# Fitting an Antibody to a Greasy, Charged Patch on Butyrate Kinase

The target is butyrate kinase from Dyella psychrodurans, or possibly one domain of it; the enzyme interconverts butyrate and butyryl phosphate. The face considered here poses a mixed chemical problem. Ile8, Pro10, Leu60, Leu68 and Ala71 offer hydrophobic surface, which is best covered by hydrophobic side chains. Close by lie charged residues, among them Glu64, Arg73 and Arg75, and polar ones such as Asn9, Gln67, Gln77 and Asn80. Gly11 and Gly74 have no side chains to grip, so their backbone matters more. A binder has to cover the greasy part without leaving the charges unanswered.

Target sequence: MISIVLLINPGSSKIEKLEEAPELLERDGIVFSLRGGPRTPQPTGDRVWDPVAVYAPDELTEEEFQQLFEASRGRVQELNLKY

The binder is an antibody Fv, made of a heavy-chain domain (VH) and a light-chain domain (VL). Residues are numbered sequentially along each chain, not by an antibody scheme.

Starting design: VH: QVQLPESGPRLVKPSETLSLTCSVSGESISSSGHASTWIRQHPGKGLEWIGNIYPRLPTNYSPSLKTRLTISIDTSKNQFYLRLNSATAADTAVYYCARGNTGFTPSTGPYTTIAVWGQGTTVTVSS VL: DIVMTQSPLSLPVTPGEPASISCRSSQSLLISDGNSDLDWYLQKPGQSPQLLIYLASKRASGVPDRFSGSGSGTYFTLKISRVEAEDVGVYYCMQSLGPPITFGQGTKVEIK

The predicted pose of the binder on its target:
């Protein structure tokens, strides 16, 4: 299982569990593209993590994606893990 | 100074579309990390969030209004808009546009504030 | 949706005395750095709301130091150390952790 992190906007994100991380996903009429992973984080305390794959709206440039990623880090713990 | 005058018809007939414009001055609405927000207040009642929009990102809508609601942005005019279809008397309220940042600092992490509010415009939905 | 509950809903005050308003959220407002994403707003009579406190405890620019916020997680307090006549109006707590953004019902502060 892979943790699929969908970054929607600075105030909104979703996490789903899938067996694979496709290049493109569609959810609620939005096309998301794979931007990072899947990669398995290091354990934190007594928690072991599934591999994490990060998605964002396909239309975003790399610069816009990096801004969304940084704005989402405080609400999405998977973005703050070590790999 | 950032200013956010709301404009649009003050009287709307039932079943028509309520349309408002927020004109932003003193800053760009395309600034990274800033949300453009609509909030309303029914007569004698508290504040109700309607939705917010970030440039080039999907809009957040209040679940109770989502089926009738469109929020849009025109960065070239430095304006953002509210459209609420099929208006009823229950939509009578003072409508505010507002702006704040979804900020991130190393010491505080992400936060969202609504630091700047328009003066509000009263919209009455009546025959 | 995160429900925000304020207490009291009406708060008559005597100028010069302290005042306290509480706000409770139906789920934790903690963010990853340990702060809580809770704002306080004041709407003076006939005016738009104005930001007083953000991140539960940080005063917005220009807000007098008689206003202070505290709390974490699900329970928050706004205190006014010495109420002044200009402090009358309706106080709202707000969470912006996730959509929908929600407000408390408001606490009407008025001179006794």
């Amino acid at each position: 299982m892979i943790s699929i992190v969908l970054l929607i906007n600075p105030g909104s994100s979703k996490i789903e569990k899938l067996e694979e991380a496709p290049e493109l996903l569609e959810r609620d009429g939005i096309v998301f593209s794979l931007r990072g992973g899947p990669r398995t984080p290091q354990p934190t305390g007594d928690r072991v993590w599934d591999p994490v794959a990060v998605y964002a709206p396909d239309e975003l440039t790399e610069e816009e994606f990096q801004q969304l990623f940084e704005a989402s880090r405080g609400r999405v713990q998977e973005l703050n893990l070590k790999y | 100074q950032v200013q956010l005058p709301e404009s649009g018809p003050r009287l709307v007939k039932p079943s028509e579309t309520l349309s408002l414009t927020c004109s932003v001055s003193g800053e760009s609405i395309s600034s990274s990390g800033h949300a453009s927000t609509w909030i309303r207040q029914h007569p004698g009642k508290g504040l109700e969030w309607i939705g917010n929009i970030y440039p080039r990102l999907p809009t957040n809508y209040s679940p109770s209004l989502k089926t009738r609601l469109t929020i849009s942005i025109d960065t070239s005019k430095n304006q953002f808009y509210l459209r609420l279809n099929s208006a009823t008397a229950a939509d009578t309220a003072v409508y505010y546009c507002a702006r704040g940042n979804t900020g991130f600092t190393p010491s505080t992490g992400p936060y969202t504030t609504i630091a700047v509010w328009g003066q509000g415009t009263t919209v009455t939905v009546s025959s | 949706d995160i429900v925000m509950t304020q207490s009291p809903l009406s708060l008559p005050v005597t100028p010069g005395e302290p005042a306290s308003i509480s706000c409770r959220s139906s789920q934790s407002l903690l963010i990853s750095d340990g702060n809580s994403d809770l704002d306080w707003y004041l709407q003076k009579p006939g005016q738009s709301p104005q930001l007083l406190i953000y991140l539960a405890s940080k005063r917005a620019s220009g807000v007098p130091d008689r206003f202070s916020g505290s709390g974490s997680g699900t329970y928050f307090t706004l205190k006014i150390s010495r109420v002044e006549a200009e402090d009358v109006g309706v106080y709202y707590c707000m969470q912006s952790l996730g959509p929908p953004i929600t407000f408390g019902q408001g606490t009407k502060v008025e001179i006794k």

Structures and outcomes alike are computed, not measured: a model predicts each complex, and its view of the interface, not a laboratory assay, settles each comparison. The starting design itself has no reliably predicted placement on the target. Each design below changes the best design so far, and is compared with it.

## 1. VH L57P

If VH Leu57, in CDR-H2, were replaced by proline, would you call the result a stronger or weaker binder?

Weaker, by prediction, so Leu57 stays. Neither version is placed confidently on the target, so there are no dependable contacts to compare. Proline is still hydrophobic but smaller than leucine, and the loss of greasy surface may be part of the reason.

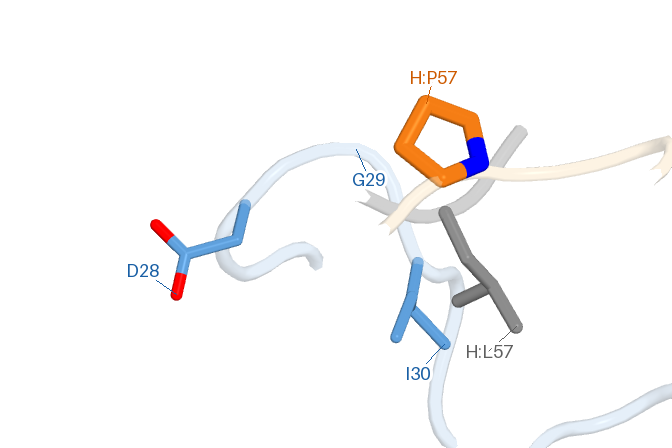
VH L57P in close-up, old side chain gray and new one orange, with the old binder laid onto the new pose and target residues Asp28, Gly29 and Ile30 in blue. Throughout, dashed lines are the polar contacts of just the one model drawn; a bond that most other predictions lack is treated as absent in the text.

## 2. VL S32G

True or false: replacing VL Ser32, in CDR-L1, with glycine makes the antibody a weaker binder of the target.

True; it is predicted to become weaker, and Ser32 is kept. The model gives no trustworthy placement before or after the change. What is certain is the chemistry removed: serine has a small polar side chain, and glycine has none. Losing that polar group possibly costs something here.

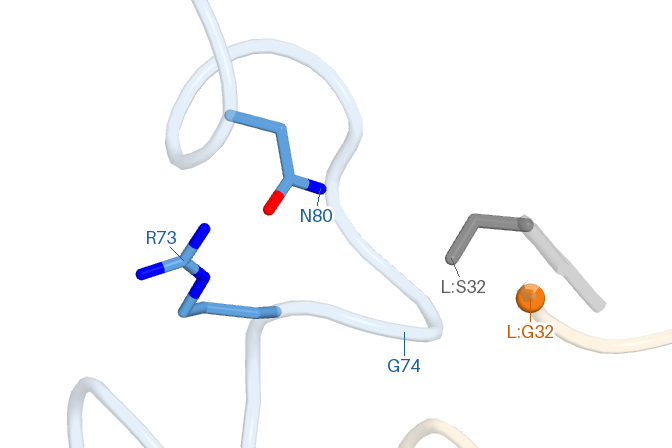
VL S32G in close-up, with target residues Arg73, Gly74 and Asn80.

## 3. VH Y54F and VH G109N

Answer with up, down, or flat: how does combining VH Y54F, in CDR-H2, with VH G109N, in CDR-H3, affect binding?

Flat, as far as the model can tell, and neither replacement is carried forward. Y54F removes a hydroxyl but keeps the aromatic ring; G109N adds a polar side chain where there was none. With no settled pose for either version, the contacts cannot say whether both changes are neutral or whether one offsets the other.

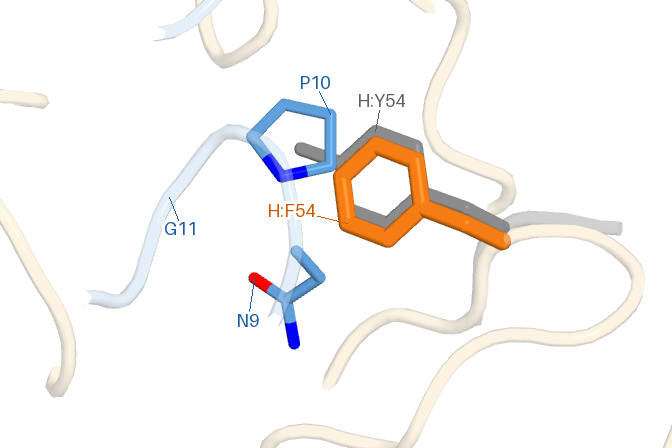
VH Y54F in close-up, with target residues Asn9, Pro10 and Gly11.

## 4. VH L57S and VH T112Q

Does pairing VH L57S, in CDR-H2, with VH T112Q, in CDR-H3, improve complementarity at the interface with the target?

No, predicted binding worsens, and the best design so far is unchanged. L57S swaps a greasy side chain for a small polar one, while T112Q lengthens a polar side chain. Neither residue has a confidently predicted contact before or after. The loss of hydrophobic surface at position 57 is a plausible contributor, but the two replacements arrive together and the blame cannot be divided.

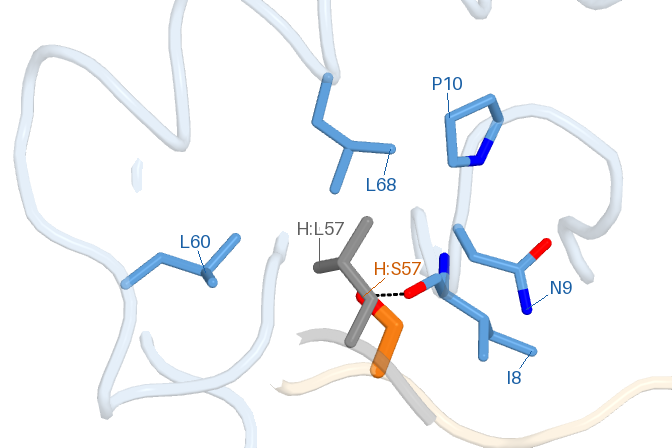
VH L57S in close-up, with target residues Ile8, Asn9, Pro10, Leu60 and Leu68.

## 5. VH R56N and VL S32W

How does the combination of VH R56N, in CDR-H2, and VL S32W, in CDR-L1, look for binding?

Poor; binding is predicted to deteriorate, and both replacements are dropped. R56N trades a positive charge for a neutral polar group, and S32W puts a large aromatic ring where a small hydroxyl was. The model still commits to no pose, so no contact shows which change does the harm. Losing a positive charge near an acidic stretch of the target could matter, but that is only an inference.

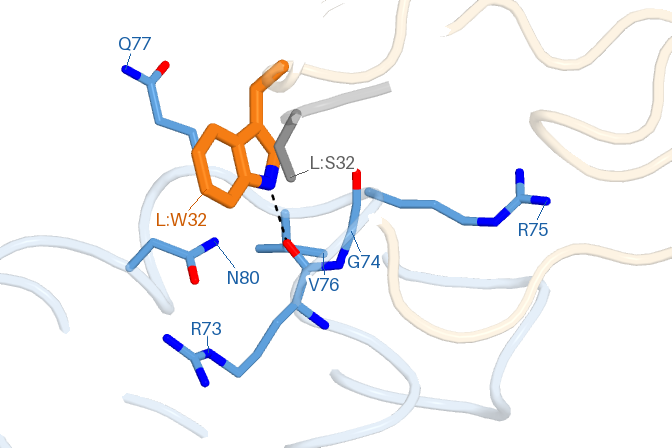
VL S32W in close-up, with target residues Arg73, Gly74, Arg75, Val76, Gln77 and Asn80.

## 6. VH S32T and VH P58Q

Is the design with VH S32T, in CDR-H1, and VH P58Q, in CDR-H2, a stronger binder than the best design so far?

No, it is predicted to be weaker, and Ser32 and Pro58 both remain. S32T is a gentle change that keeps the hydroxyl and adds a methyl group. P58Q is more drastic, exchanging a hydrophobic residue for a longer polar one. That makes P58Q the likelier culprit, though nothing separates the two, and no reliable contacts exist to settle it.

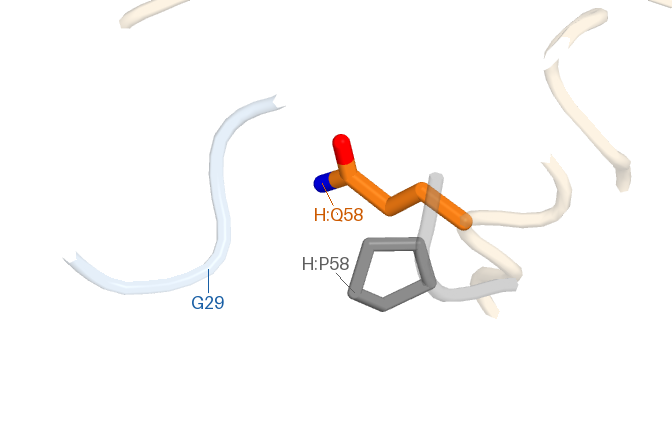
VH P58Q in close-up, with the old binder laid onto the new pose and target residue Gly29.

## 7. VL S32Q

If VL Ser32, in CDR-L1, were replaced by glutamine, would you call the result a stronger or weaker binder?

Stronger, by prediction, and this becomes the best design so far. Ser32 had no confident placement; Gln32 does. Its backbone hydrogen-bonds with the backbone of target Gly74, and the residue lies against Gly74 and Gln77. Glutamine is polar like serine but longer, which may help it cover this polar stretch of the target.

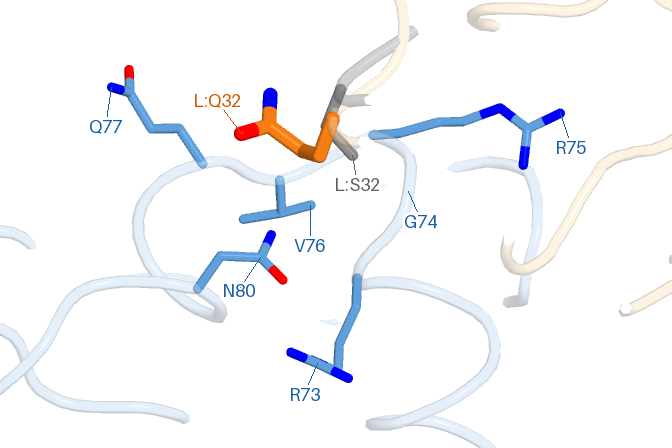
VL S32Q in close-up, with target residues Arg73, Gly74, Arg75, Val76, Gln77 and Asn80.

## 8. VH L57F and VH T102S

True or false: combining VH L57F, in CDR-H2, with VH T102S, in CDR-H3, makes the antibody a weaker binder of the target.

False; it is predicted to become much stronger, and both replacements are carried forward. In the design before, Leu57 sits against target Asn9, Leu60 and Leu68. Phe57 keeps all three and adds Pro10, while VH Tyr54 now contacts Gly11. Thr102 had only slight contact with Pro10 and Ala71, and Ser102 has no lasting one. There are losses too: VH Arg56 gives up a hydrogen bond to the backbone of Glu59, and the backbone of VL Ser96 gives up one to Arg75. The larger aromatic side chain suits the hydrophobic patch and is the likelier source of the gain, but this pairing alone does not prove it.

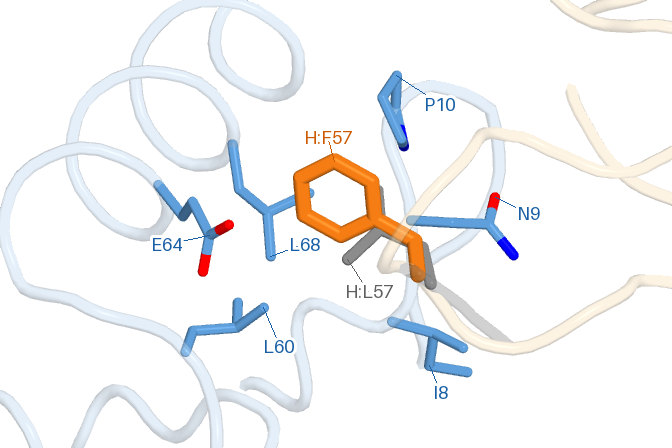
VH L57F in close-up, with target residues Ile8, Asn9, Pro10, Leu60, Glu64 and Leu68.

## 9. VH F57D and VH S102D

Answer with up, down, or flat: how does combining VH F57D, in CDR-H2, with VH S102D, in CDR-H3, affect binding?

Down, and by a large predicted margin, so Phe57 and Ser102 stay. Phe57 lies against Asn9, Pro10, Leu60 and Leu68; with both aspartates in place, the confident pose disappears. A negative charge is a poor match for a hydrophobic patch, which probably explains much of the fall. Ser102 had no steady contact to lose, but the share due to S102D remains unknown.

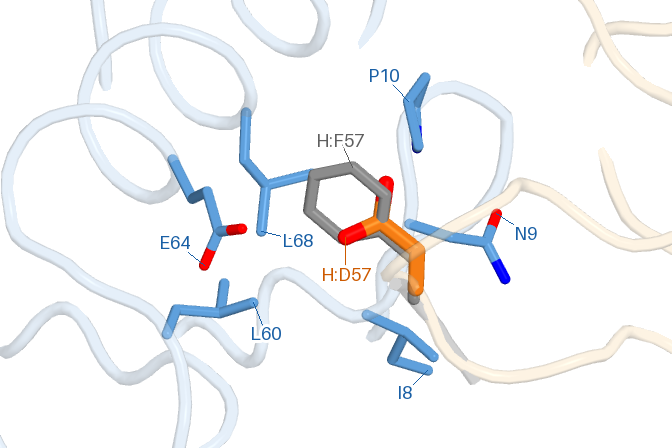
VH F57D in close-up, with the variant laid onto the earlier design's pose and target residues Ile8, Asn9, Pro10, Leu60, Glu64 and Leu68.

## 10. VH R56H and VL I31N

Does pairing VH R56H, in CDR-H2, with VL I31N, in CDR-L1, improve complementarity at the interface with the target?

No, predicted binding worsens, and neither replacement is kept. Arg56 rests on target Glu64 and forms a salt bridge with it; His56 only grazes Leu60 and Glu64. On VL, Ile31 has light contact with Gly74 and Arg75, and Asn31 retains only the touch on Gly74. New contacts appear elsewhere: VH Ser32 hydrogen-bonds to Gln67, VH Phe57 reaches Gln67, and VL Gln32 reaches Arg75. They do not rescue the design. The lost salt bridge is the most obvious cost, though I31N may contribute.

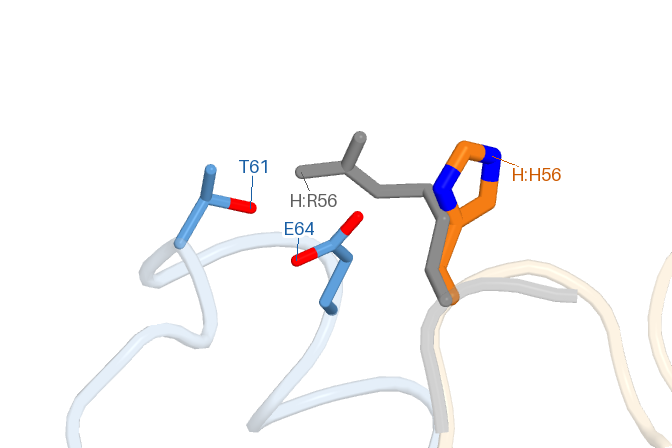
VH R56H in close-up, with target residues Thr61 and Glu64.

## 11. VH N60S

How does replacing VH Asn60, in CDR-H2, with serine look for binding?

Promising: binding is predicted to improve, and Ser60 joins the best design so far. The contacts give little hint of why. Asn60 hydrogen-bonds to target Asn9, and so does the smaller Ser60. VH Tyr54 even loses its contact with Gly11. The safe reading is that serine preserves the polar link to Asn9; the source of the gain stays unexplained.

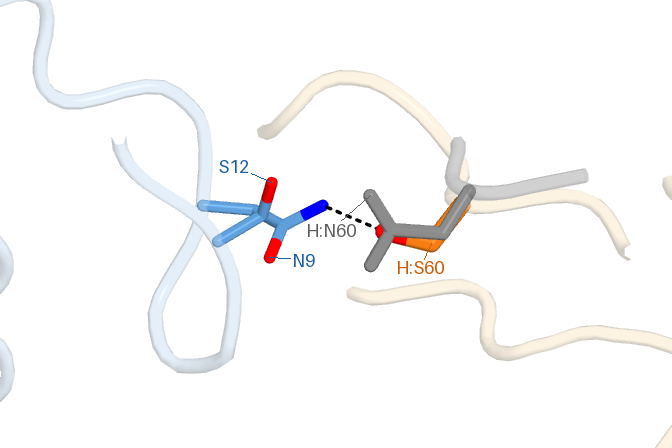
VH N60S in close-up, with target residues Asn9 and Ser12.

## 12. VH F57L

Is the design with VH Phe57, in CDR-H2, returned to leucine a stronger binder than the best design so far?

No, it is predicted to be far weaker, and Phe57 stays. Leu57 still covers Asn9, Leu60 and Leu68 but loses Pro10, and a new contact between VL Gln32 and Asn80 does not compensate. This replacement stands alone, so it isolates the value of phenylalanine at position 57 in this design. The smaller, non-aromatic side chain probably fills the hydrophobic patch less well.

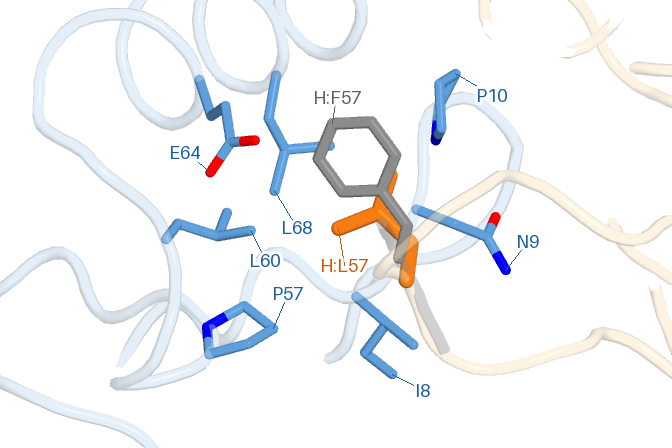
VH F57L in close-up, with target residues Ile8, Asn9, Pro10, Pro57, Leu60, Glu64 and Leu68.

## 13. VH F57L and VL G34E

If VH F57L, in CDR-H2, were combined with VL G34E, in CDR-L1, would you call the result a stronger or weaker binder?

Weaker, and by a wide predicted margin; both replacements are rejected. Leu57 again keeps Asn9, Leu60 and Leu68 while losing Pro10. VL position 34 has no steady target contact as glycine or as glutamate, so the added negative charge finds no visible partner. F57L alone already causes a large predicted loss, which leaves the effect of G34E unreadable.

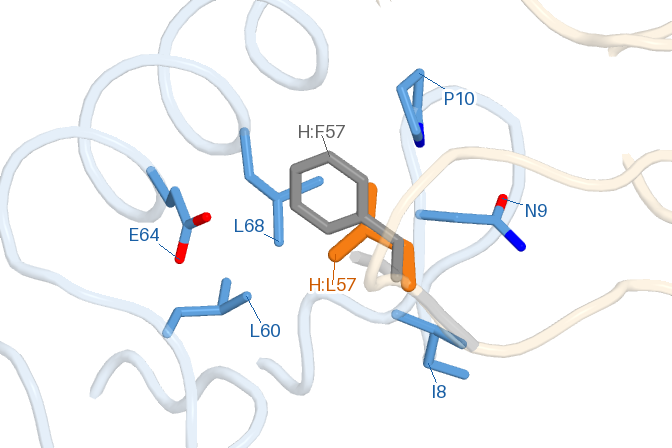
VH F57L in close-up, in the design that also carries VL G34E, with target residues Ile8, Asn9, Pro10, Leu60, Glu64 and Leu68.

## 14. VH F104M

True or false: replacing VH Phe104, in CDR-H3, with methionine makes the antibody a weaker binder of the target.

False; predicted binding barely shifts, and Phe104 is retained. Phe104 makes only marginal contact with target Glu70, and Met104 makes equally marginal contact with Ala71. A residue with so little hold on the target probably has little to lose when one hydrophobic side chain replaces another.

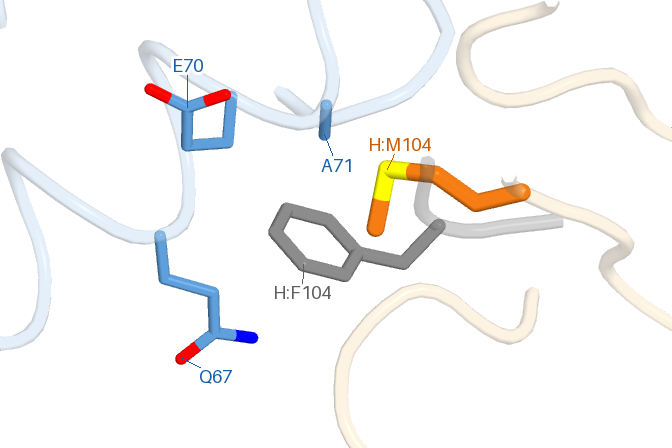
VH F104M in close-up, with target residues Gln67, Glu70 and Ala71.

## 15. VH F104Y

Answer with up, down, or flat: how does replacing VH Phe104, in CDR-H3, with tyrosine affect binding?

Flat, by prediction, and the best design so far does not change. Tyr104 keeps the aromatic ring and adds a hydroxyl. It brushes Ala71 as well as Glu70, but both contacts are faint and no hydrogen bond appears. The added polar group seems to find no useful partner.

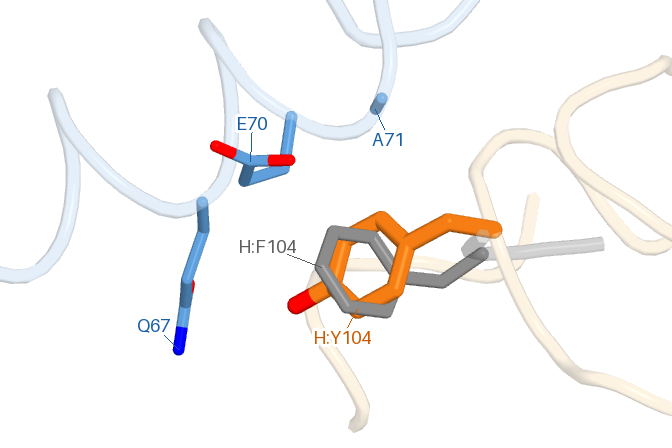
VH F104Y in close-up, with target residues Gln67, Glu70 and Ala71.

## 16. VH F57L and VL Q32S

Does pairing VH F57L, in CDR-H2, with VL Q32S, in CDR-L1, improve complementarity at the interface with the target?

No, binding is predicted to worsen greatly, and Phe57 and Gln32 both stay. Leu57 once more loses Pro10. Ser32 keeps the backbone pairing with Gly74 and gains hydrogen bonds to Asn80 and to the backbone of Arg73, but no longer contacts Gln77. VL Leu97 also loses its contact with Arg75. Extra hydrogen bonds clearly do not offset the other changes. F57L is enough to account for a large drop, so the part played by Q32S stays open.

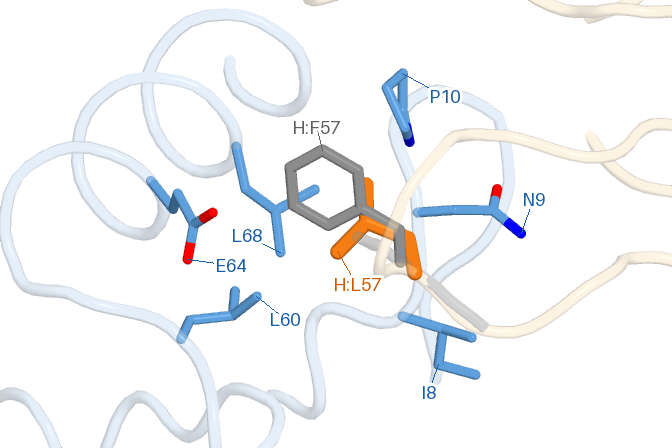
VH F57L in close-up, in the design that also carries VL Q32S, with target residues Ile8, Asn9, Pro10, Leu60, Glu64 and Leu68.

## 17. VH G33V and VL Q32V

How does the combination of VH G33V, in CDR-H1, and VL Q32V, in CDR-L1, look for binding?

Promising: binding is predicted to improve, and both valines enter the best design so far. Gly33 had no steady contact, whereas Val33 covers Pro10 and Ala71. Val32 keeps Gln32's backbone pairing with Gly74 and its contacts with Gly74 and Gln77, and adds Arg75 and Val76. Elsewhere, VH Tyr54 gains a hydrogen bond to the backbone of Gly11 and VH Phe57 reaches Glu64, while the backbone of VL Leu97 loses a hydrogen bond to Arg75. Added hydrophobic surface likely helps, but the two valines cannot be ranked against each other.

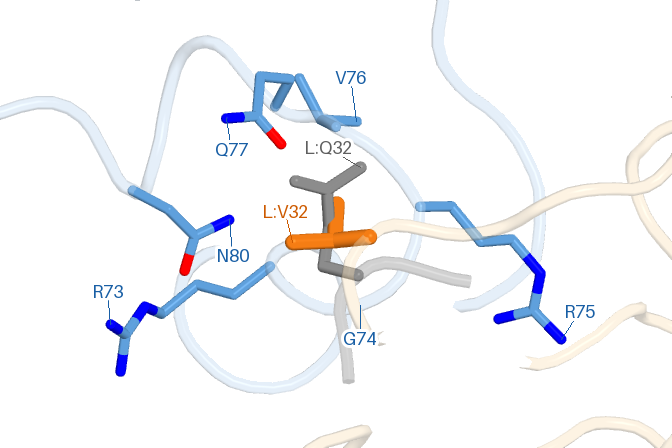
VL Q32V in close-up, with target residues Arg73, Gly74, Arg75, Val76, Gln77 and Asn80.

## 18. VH V33I

Is the design with VH Val33, in CDR-H1, replaced by isoleucine a stronger binder than the best design so far?

No, the two are predicted to be equivalent, and Val33 stays. Ile33 still covers Pro10 but loses Ala71. Both side chains are hydrophobic and differ by a single carbon, so a similar result is unsurprising.

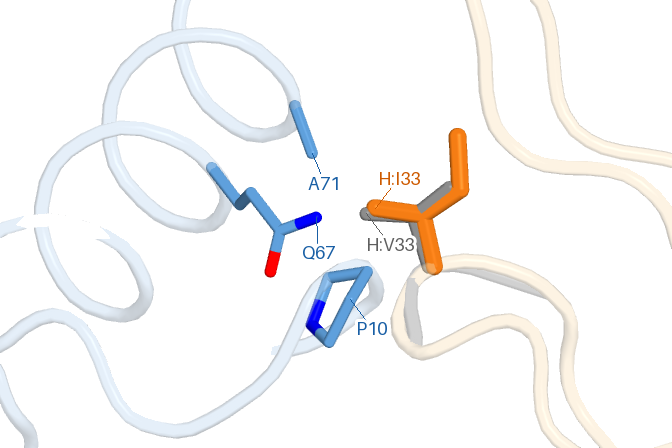
VH V33I in close-up, with target residues Pro10, Gln67 and Ala71.

## The best design overall

The best design overall is the one reached with VH G33V and VL Q32V. Relative to the start it carries VH G33V, L57F, N60S and T102S, and VL S32V. It is predicted to bind far better than the starting design, and its placement on the target is now confident.

Final design: VH: QVQLPESGPRLVKPSETLSLTCSVSGESISSSVHASTWIRQHPGKGLEWIGNIYPRFPTSYSPSLKTRLTISIDTSKNQFYLRLNSATAADTAVYYCARGNSGFTPSTGPYTTIAVWGQGTTVTVSS VL: DIVMTQSPLSLPVTPGEPASISCRSSQSLLIVDGNSDLDWYLQKPGQSPQLLIYLASKRASGVPDRFSGSGSGTYFTLKISRVEAEDVGVYYCMQSLGPPITFGQGTKVEIK

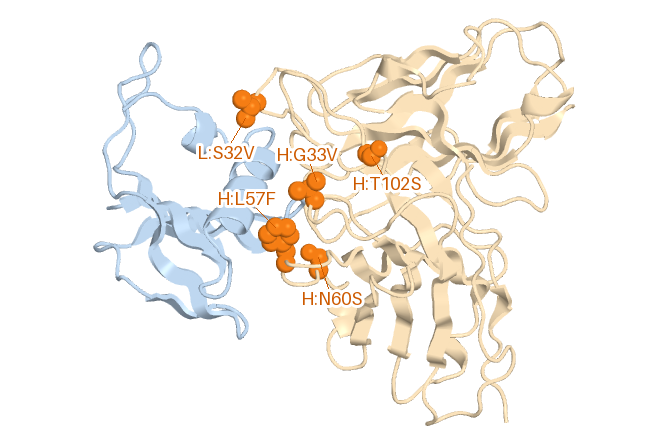
The whole final complex, target in pale blue and binder in pale orange, with the side chains that differ from the start shown as orange spheres.

## What this target wants from a binder

The predictions favor a large aromatic side chain at VH position 57, set against Asn9, Pro10, Leu60 and Leu68. Phenylalanine is the best residue tried there, and going back to leucine alone costs a great deal. Proline alone, and serine or aspartate in combination, also fare worse. Small, polar or negatively charged residues are best avoided at this spot.

Next to it, VH position 56 appears to want a positive charge. Arg56 forms a salt bridge with target Glu64, and both designs that replace it, with asparagine or histidine, are predicted to be weaker. Each also carries a second replacement, so this lesson is likely rather than isolated.

VH position 33 accepts a medium-sized hydrophobic residue facing Pro10; valine and isoleucine are predicted to be equivalent. At VH position 60, serine is favored over asparagine, and both hydrogen-bond to Asn9. VH Pro58 contacts Ile8, Ile30 and Pro57, and the one design that replaces it with glutamine, alongside S32T, does worse.

On VL, position 32 pairs through its backbone with Gly74. Glutamine there is predicted to beat serine, and valine appears in a further improvement made together with VH G33V. Glycine is worse than serine, and tryptophan appears only in a weaker combination, so greater size alone is no guide.

Arg75 calls for partners that suit a positive charge: in the final design VL Asp37 forms a salt bridge with it and VH Thr112 a hydrogen bond. Asp37 is never varied, so its importance is inferred from contact alone. VH position 104, at the edge of the interface, tolerates phenylalanine, methionine or tyrosine and offers little to gain from these swaps.

Overall, the predictions favor filling the hydrophobic patch first, answering Glu64 and Arg75 with opposite charges, and not counting on extra hydrogen bonds to make up for a poorly filled patch.